Side-chain swaps in a minibinder against the toxin HigB-2

The surface of HigB-2 that this 93-residue minibinder covers consists of strands rich in lysine and arginine, flanking loops and a helix bearing acidic side chains. All structures here are computed, and the effect of each swap is inferred from the predicted interface rather than measured.

Target sequence: MFTFIELEGFRKRRADLMEDDDFSAMQEALIVNPELGNVIQGTGGFRKLRWAREGTGKSGGVRVIYYNRSQVTGRLYLALIYAKNEADNITNDQKNQLKQVSERLK

Starting binder: MEFRLERVEIEKDSDTGYNAVNLYLSNGRRTHFVSLQIPSSNANLEAAARRIAAALRKARSEREIIETARRLAEGYGAPIQRYSQIKREALRR

Folding the sequences together gives this model.
Amino acid sequence: MFTFIELEGFRKRRADLMEDDDFSAMQEALIVNPELGNVIQGTGGFRKLRWAREGTGKSGGVRVIYYNRSQVTGRLYLALIYAKNEADNITNDQKNQLKQVSERLK
Amino acid sequence: MEFRLERVEIEKDSDTGYNAVNLYLSNGRRTHFVSLQIPSSNANLEAAARRIAAALRKARSEREIIETARRLAEGYGAPIQRYSQIKREALRR
Repeated sequence: MFTFIELEGFRKRRADLMEDDDFSAMQEALIVNPELGNVIQGTGGFRKLRWAREGTGKSGGVRVIYYNRSQVTGRLYLALIYAKNEADNITNDQKNQLKQVSERLK
Repeated sequence: MEFRLERVEIEKDSDTGYNAVNLYLSNGRRTHFVSLQIPSSNANLEAAARRIAAALRKARSEREIIETARRLAEGYGAPIQRYSQIKREALRR
């Protein structure tokens, strides 16, 4: 069984940044390949997923930061979401927080 | 319906050790997103983006997009991210 767990940084922003149909499509893509995107250095294994927002004209879409434990526990943790126009990269403080989170989710 | 390349963008990304060339293709019903992750050590990202865009501009079908993206990823030694989704406007028809 494949379960998506929404952490606070994702849950708070998701509906503002991504409509339900886009979110469902993203979840389907992650079920097919839970290793989309590249690992972010310094986070203990979190990945950055790039997702285009359908038809909005908004620059760059969104970025989703997630941790994949689907092969071990059947869970995938959605940790952060942000619009590309807000940031190109996550901060060093965010990387450190994600690394601490990864230690608890192993 | 034939896919057309609608947008190309370059995204610098020091978080992962790769910069991205992001390409957005659509046939009016579906959007196909391709992101080639070019190692940041590869200095000429703009030239890579032009070559990648030129190759994908020739693709007309989803099969051609997938095959072209795979060839490009191999040639650049680059991880690739891609997915496809139906446009919400098309679903309402």

At the start, the binder's Glu11, Asp13 and Asp15 form salt bridges with basic target residues, including Lys48 and Arg50, while its Arg88 pairs with target Glu19 and Asp22. Each design is built on and compared with the template, the best sequence so far.

Binding is examined for the arginine 7 to tryptophan variant, and the prediction is a gain over the template. On the binder's first strand, arginine only grazes the target loop around Lys58, whereas the indole rests against Ala52, Gly57 and Lys58. A broad, neutral ring probably suits this loop better than another positive charge. This design becomes the template.

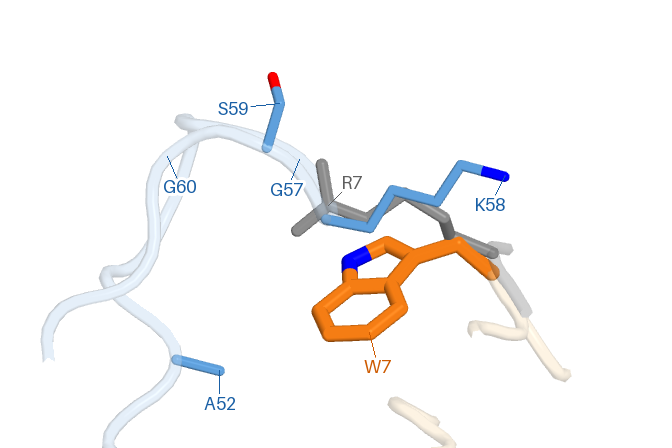
Arginine 7 to tryptophan, with the old side chain gray, the new one orange and target residues, including Ala52, Gly57 and Lys58, blue. Only one of the repeated predictions is pictured each time, with dashes for its possible hydrogen bonds; the text goes by what most predictions agree on, which may be fewer bonds.

Aspartate 13 to glycine, glutamine 85 to valine and arginine 92 to glutamate likely make a poorer binder than the template. Val85 meets target Ala52, Arg53 and Glu54, but Gly13 gives up salt bridges to target Lys48 and Arg50, which may outweigh that packing. Position 92 stays unengaged.

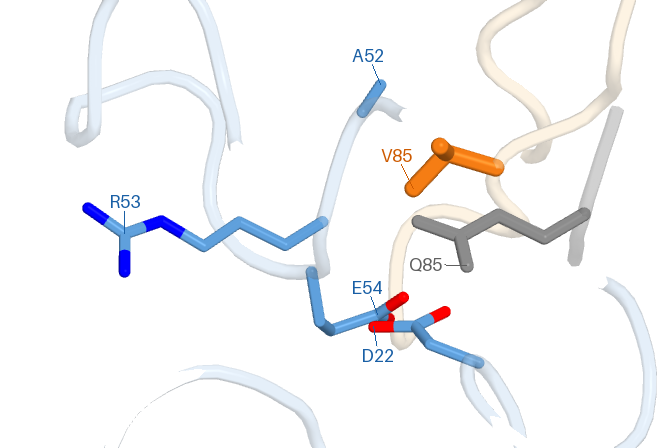
Glutamine 85 to valine near target Asp22, Ala52, Arg53 and Glu54, with the old binder overlaid on the new pose.

Glutamine 85 to threonine is expected to weaken binding. Glutamine, on the fourth strand, brushes target Asp22, Ala25 and Trp51, and the shorter threonine brushes only Trp51. The binder shifts and its Trp7 leaves target Ala52 and Gly57, a possible source of the loss.

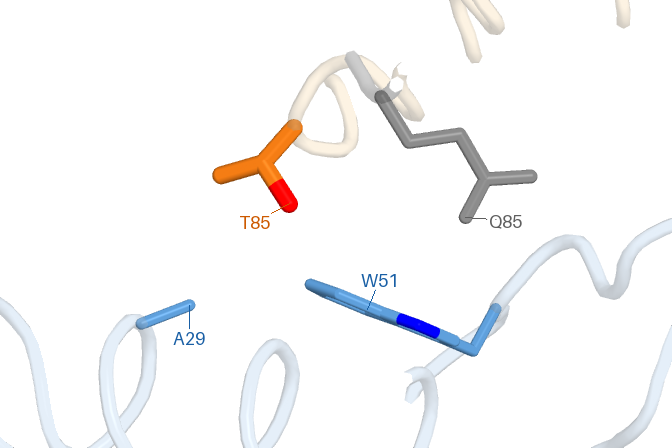
Glutamine 85 to threonine near target Ala29 and Trp51, with the old binder overlaid on the new pose.

According to the prediction, the variant with serine 40 to lysine and glutamine 85 to arginine binds better than the template. Long and positively charged, Arg85 bridges to target Asp22 and Glu54 and lies against Ala25. Position 40 makes no lasting contact, although the two effects are not separated. Both swaps are carried forward.

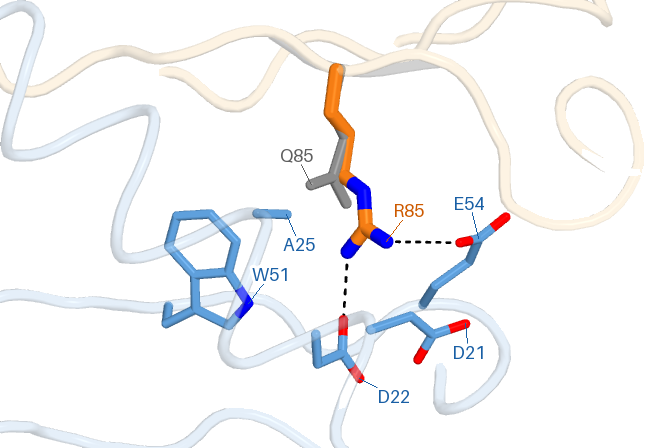
Glutamine 85 to arginine near target Asp22, Ala25 and Glu54.

Binding is examined for serine 14 to threonine, glutamine 37 to isoleucine and glutamate 89 to glutamine together, and the prediction is a large loss. Isoleucine cannot make glutamine's hydrogen bonds to target Asn38 and Arg50, and Thr14 drops the bond to target Asn89. Binder position 89 loses only a glancing contact. The missing hydrogen bonds may share the blame.

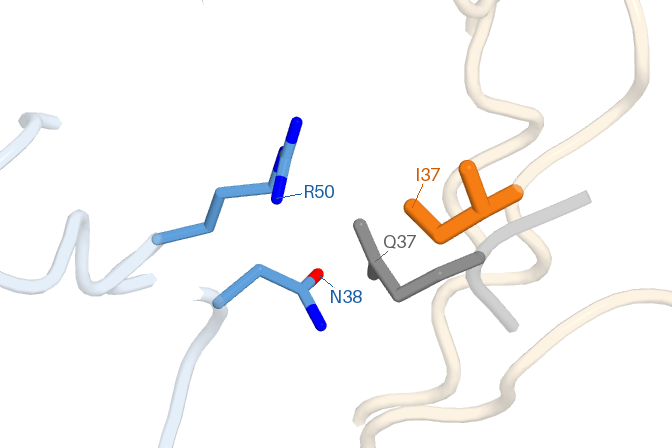
Glutamine 37 to isoleucine near target Asn38 and Arg50.

Threonine 16 to tryptophan, tyrosine 18 to leucine and glutamine 37 to histidine likely give a poorer binder. His37 keeps a hydrogen bond to target Asn38, Leu18 loses touch with that residue, and Trp16 trades it for target Ile40, Asn89 and Lys95. The binder's Asp13 also loses its salt bridges, suggesting a disturbed acidic loop.

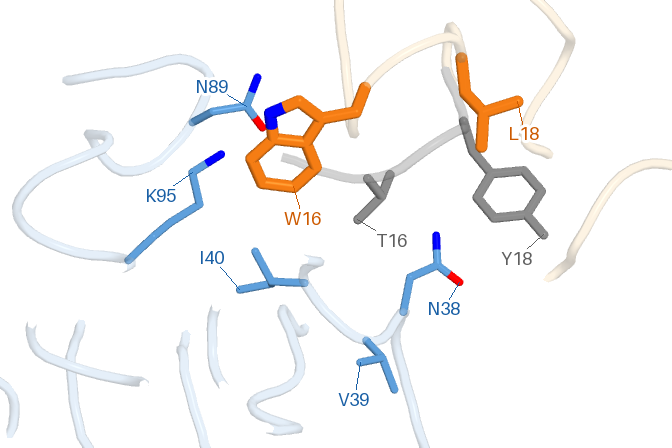
Threonine 16 to tryptophan and tyrosine 18 to leucine near target Asn38, Ile40, Asn89 and Lys95.

Leucine 5 to phenylalanine, threonine 16 to aspartate and tyrosine 76 to serine are expected to weaken binding greatly. Asp16 gains a salt bridge to target Arg50, yet the binder moves and its Trp7 loses packing. Positions 5 and 76 have no stable target contact, so they might act through the binder's fold.

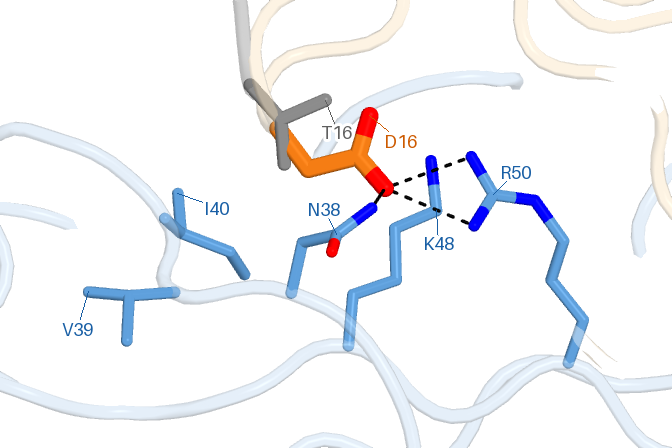
Threonine 16 to aspartate near target Asn38, Lys48 and Arg50.

According to the prediction, the variant with glutamate 9 to histidine and aspartate 13 to glutamate binds far worse than the template. Glu13 preserves the salt bridges to target Lys48 and Arg50. His9 still lies against target Lys58 and Lys84 but, lacking a negative charge, forfeits bridges to Arg63 and Lys84, plausibly part of the cost.

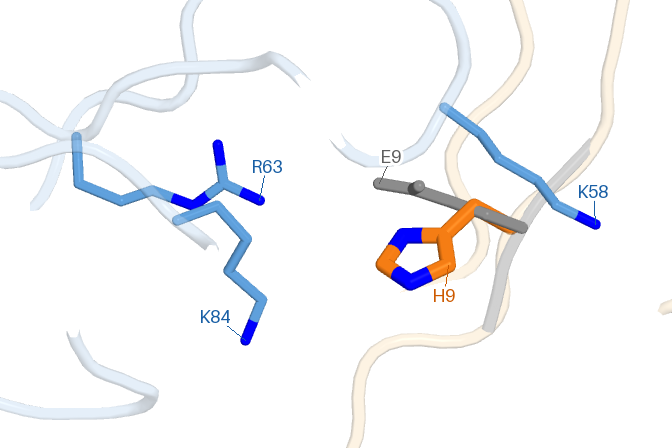
Glutamate 9 to histidine near target Lys58, Arg63 and Lys84.

Binding is examined for tryptophan 7 to arginine with aspartate 15 to asparagine, and the computed result is a large loss. The first swap undoes the favorable indole packing seen earlier. Asn15 remains against target Ile40 and Asn89 and makes backbone hydrogen bonds, but its neutral amide cannot retain the salt bridges to target Lys48 and Lys95.

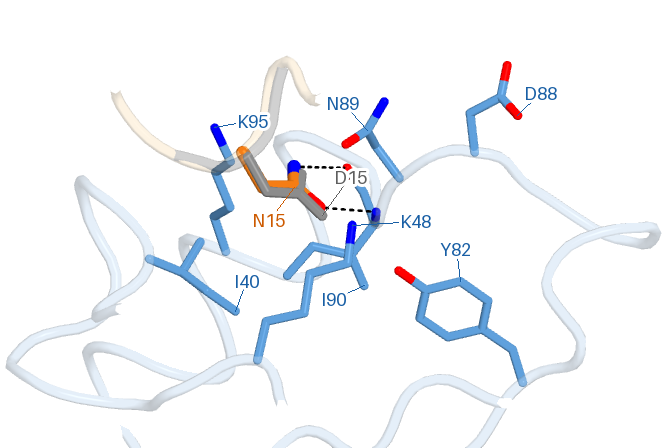
Aspartate 15 to asparagine near target Ile40, Lys48, Asn89 and Lys95.

Glutamate 9 to aspartate, aspartate 15 to arginine and tyrosine 83 to isoleucine likely make a far poorer binder. The binder cannot be placed reliably, so its new contacts are unknown. The swaps shorten an acid that reaches target Arg63 and Lys84, reverse a charge facing Lys48 and Lys95, and remove a ring lying on Ala29 and Trp51.

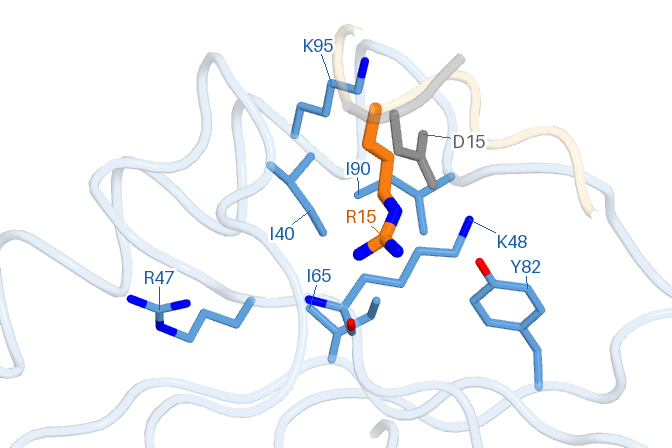
Aspartate 15 to arginine, overlaid on the template's pose, near target Ile40, Lys48 and Lys95.

Tryptophan 7 to aspartate, serine 35 to tryptophan and lysine 87 to threonine are expected to weaken binding sharply. Asp7 pairs with target Lys58 but leaves Ala52 and Gly57, Trp35 settles against target Leu49 and Arg50, and Thr87 loses a faint contact with target Glu54. The binder's Arg88 also loses its bridge to target Asp22, and the new contacts apparently fail to compensate.

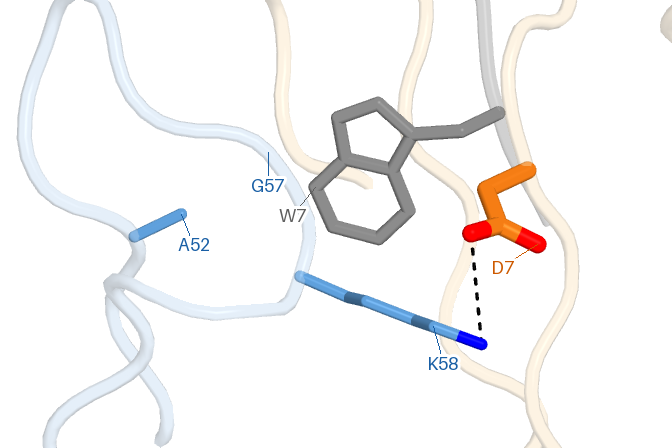
Tryptophan 7 to aspartate near target Ala52, Gly57 and Lys58.

According to the prediction, the variant with alanine 20 to glycine, alanine 43 to proline and leucine 56 to phenylalanine binds better than the template. Direct contacts do not explain this: Gly20 loses alanine's contact with target Arg50, and the other two positions stay unengaged. The effect may be indirect, since the binder's Asp13 gives up its salt bridges while its Ser14 gains backbone hydrogen bonds to target Lys48 and Arg50. All three swaps enter the template.

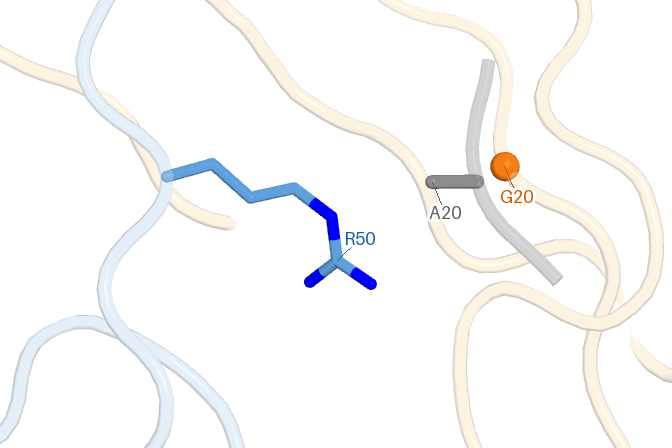
Alanine 20 to glycine near target Arg50.

Binding is examined for serine 14 to arginine, tyrosine 18 to glycine and tyrosine 24 to phenylalanine, and the prediction is a loss. Position 14 exchanges its bonds to target Lys48 and Arg50 for contact with Asn89, while Phe24 still covers target Ala52. Position 18 has no lasting contact either way, but glycine could loosen its strand.

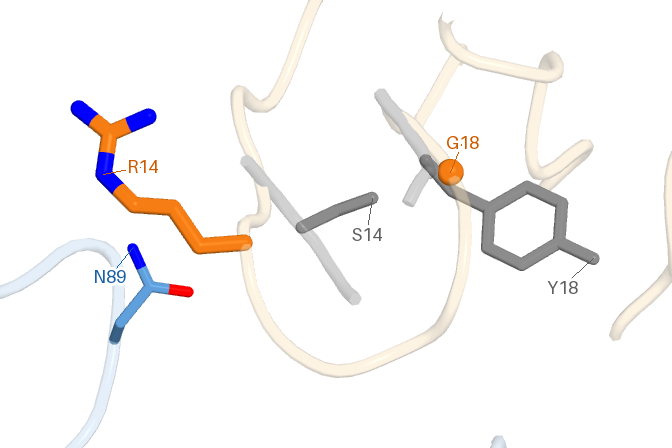
Serine 14 to arginine and tyrosine 18 to glycine near target Asn89, with the old binder overlaid on the new pose.

Phenylalanine 33 to leucine and tyrosine 83 to methionine likely give a far poorer binder. Leu33 stays on target Arg50 and Ala52 and adds Trp51. Met83 keeps neither tyrosine's packing against target Ala29 and Trp51 nor its hydrogen bond to the Ala52 backbone, which may contribute to the accompanying shift of the binder.

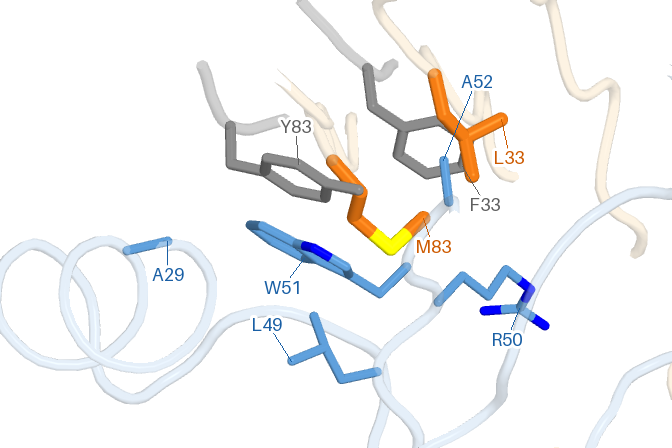
Phenylalanine 33 to leucine and tyrosine 83 to methionine near target Ala29, Arg50, Trp51 and Ala52.

Aspartate 15 to tyrosine is expected to weaken binding greatly. In this template, Asp15 bridges to target Lys48 and Arg50 and hydrogen-bonds to Asn38. Tyrosine instead lies among target Ile40, Asn89, Ile90 and Lys95. This lone swap suggests that packing cannot replace charge pairing here.

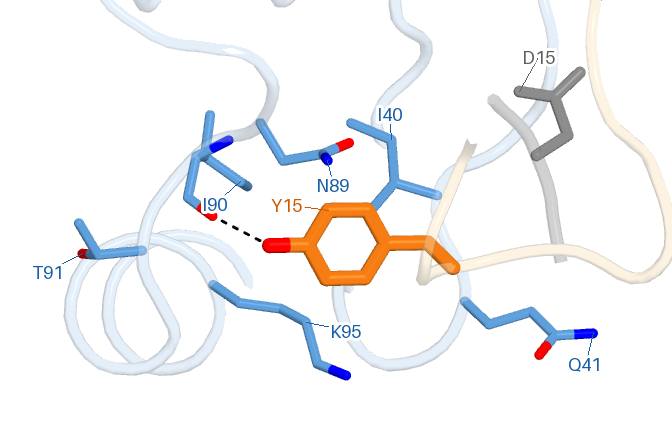
Aspartate 15 to tyrosine near target Ile40, Asn89, Ile90 and Lys95, with the old binder overlaid on the new pose.

According to the prediction, the serine 84 to valine variant binds far worse than the template. Neither side chain holds a target contact, so the cause is unclear. The binder shifts and its Trp7 leaves target Ala52, perhaps because branched valine perturbs the strand between binder Tyr83 and Arg85.

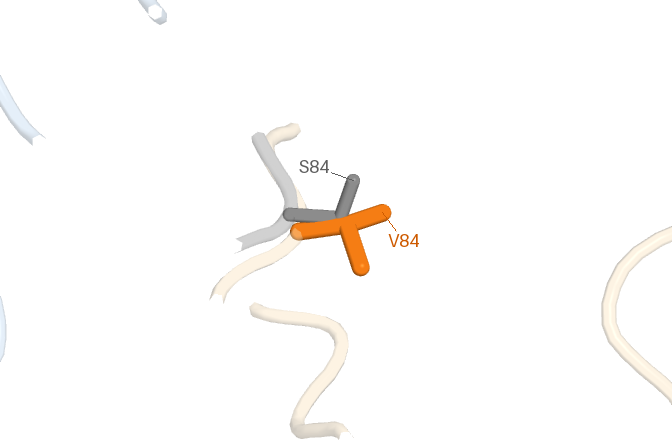
Serine 84 to valine, with no target residue close enough to draw.

The best design, predicted to bind far better than the starting binder, combines arginine 7 to tryptophan, alanine 20 to glycine, serine 40 to lysine, alanine 43 to proline, leucine 56 to phenylalanine and glutamine 85 to arginine.

Final binder: MEFRLEWVEIEKDSDTGYNGVNLYLSNGRRTHFVSLQIPKSNPNLEAAARRIAAAFRKARSEREIIETARRLAEGYGAPIQRYSRIKREALRR

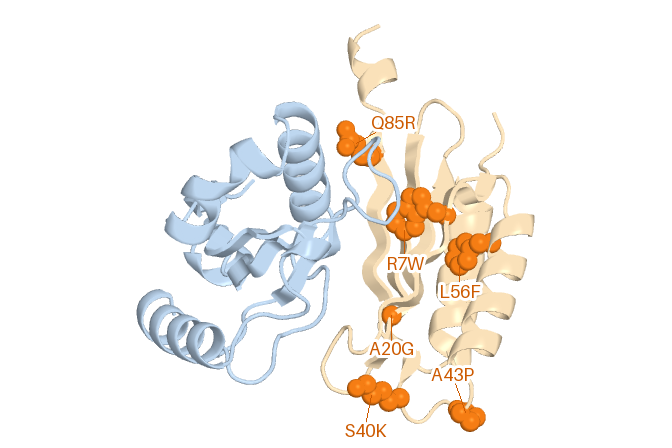
The final complex, with the target pale blue, the binder pale orange and side chains that differ from the start as orange spheres.

The predictions favor a binder that complements both charged regions of HigB-2. Acids at binder positions 9, 11 and 15 face target Lys84, Arg63, Arg50 and Lys48, while arginines at 85, 88 and 92 face target Glu19, Asp21, Asp22 and Glu54. Aromatic residues at 7, 24, 33 and 83 gather around target Ala52, with tryptophan at 7 supported by a lone swap, and the binder's Gln81 and Tyr83 hydrogen-bond to the target backbone.

The predictions disfavor tyrosine at 15, valine at 84 and threonine at 85. Less certainly, because the swaps come in groups, they argue against removing the charge at 9 or replacing Ser14, Gln37 or Tyr83. New contacts tend not to help when established salt bridges or aromatic packing are lost in exchange.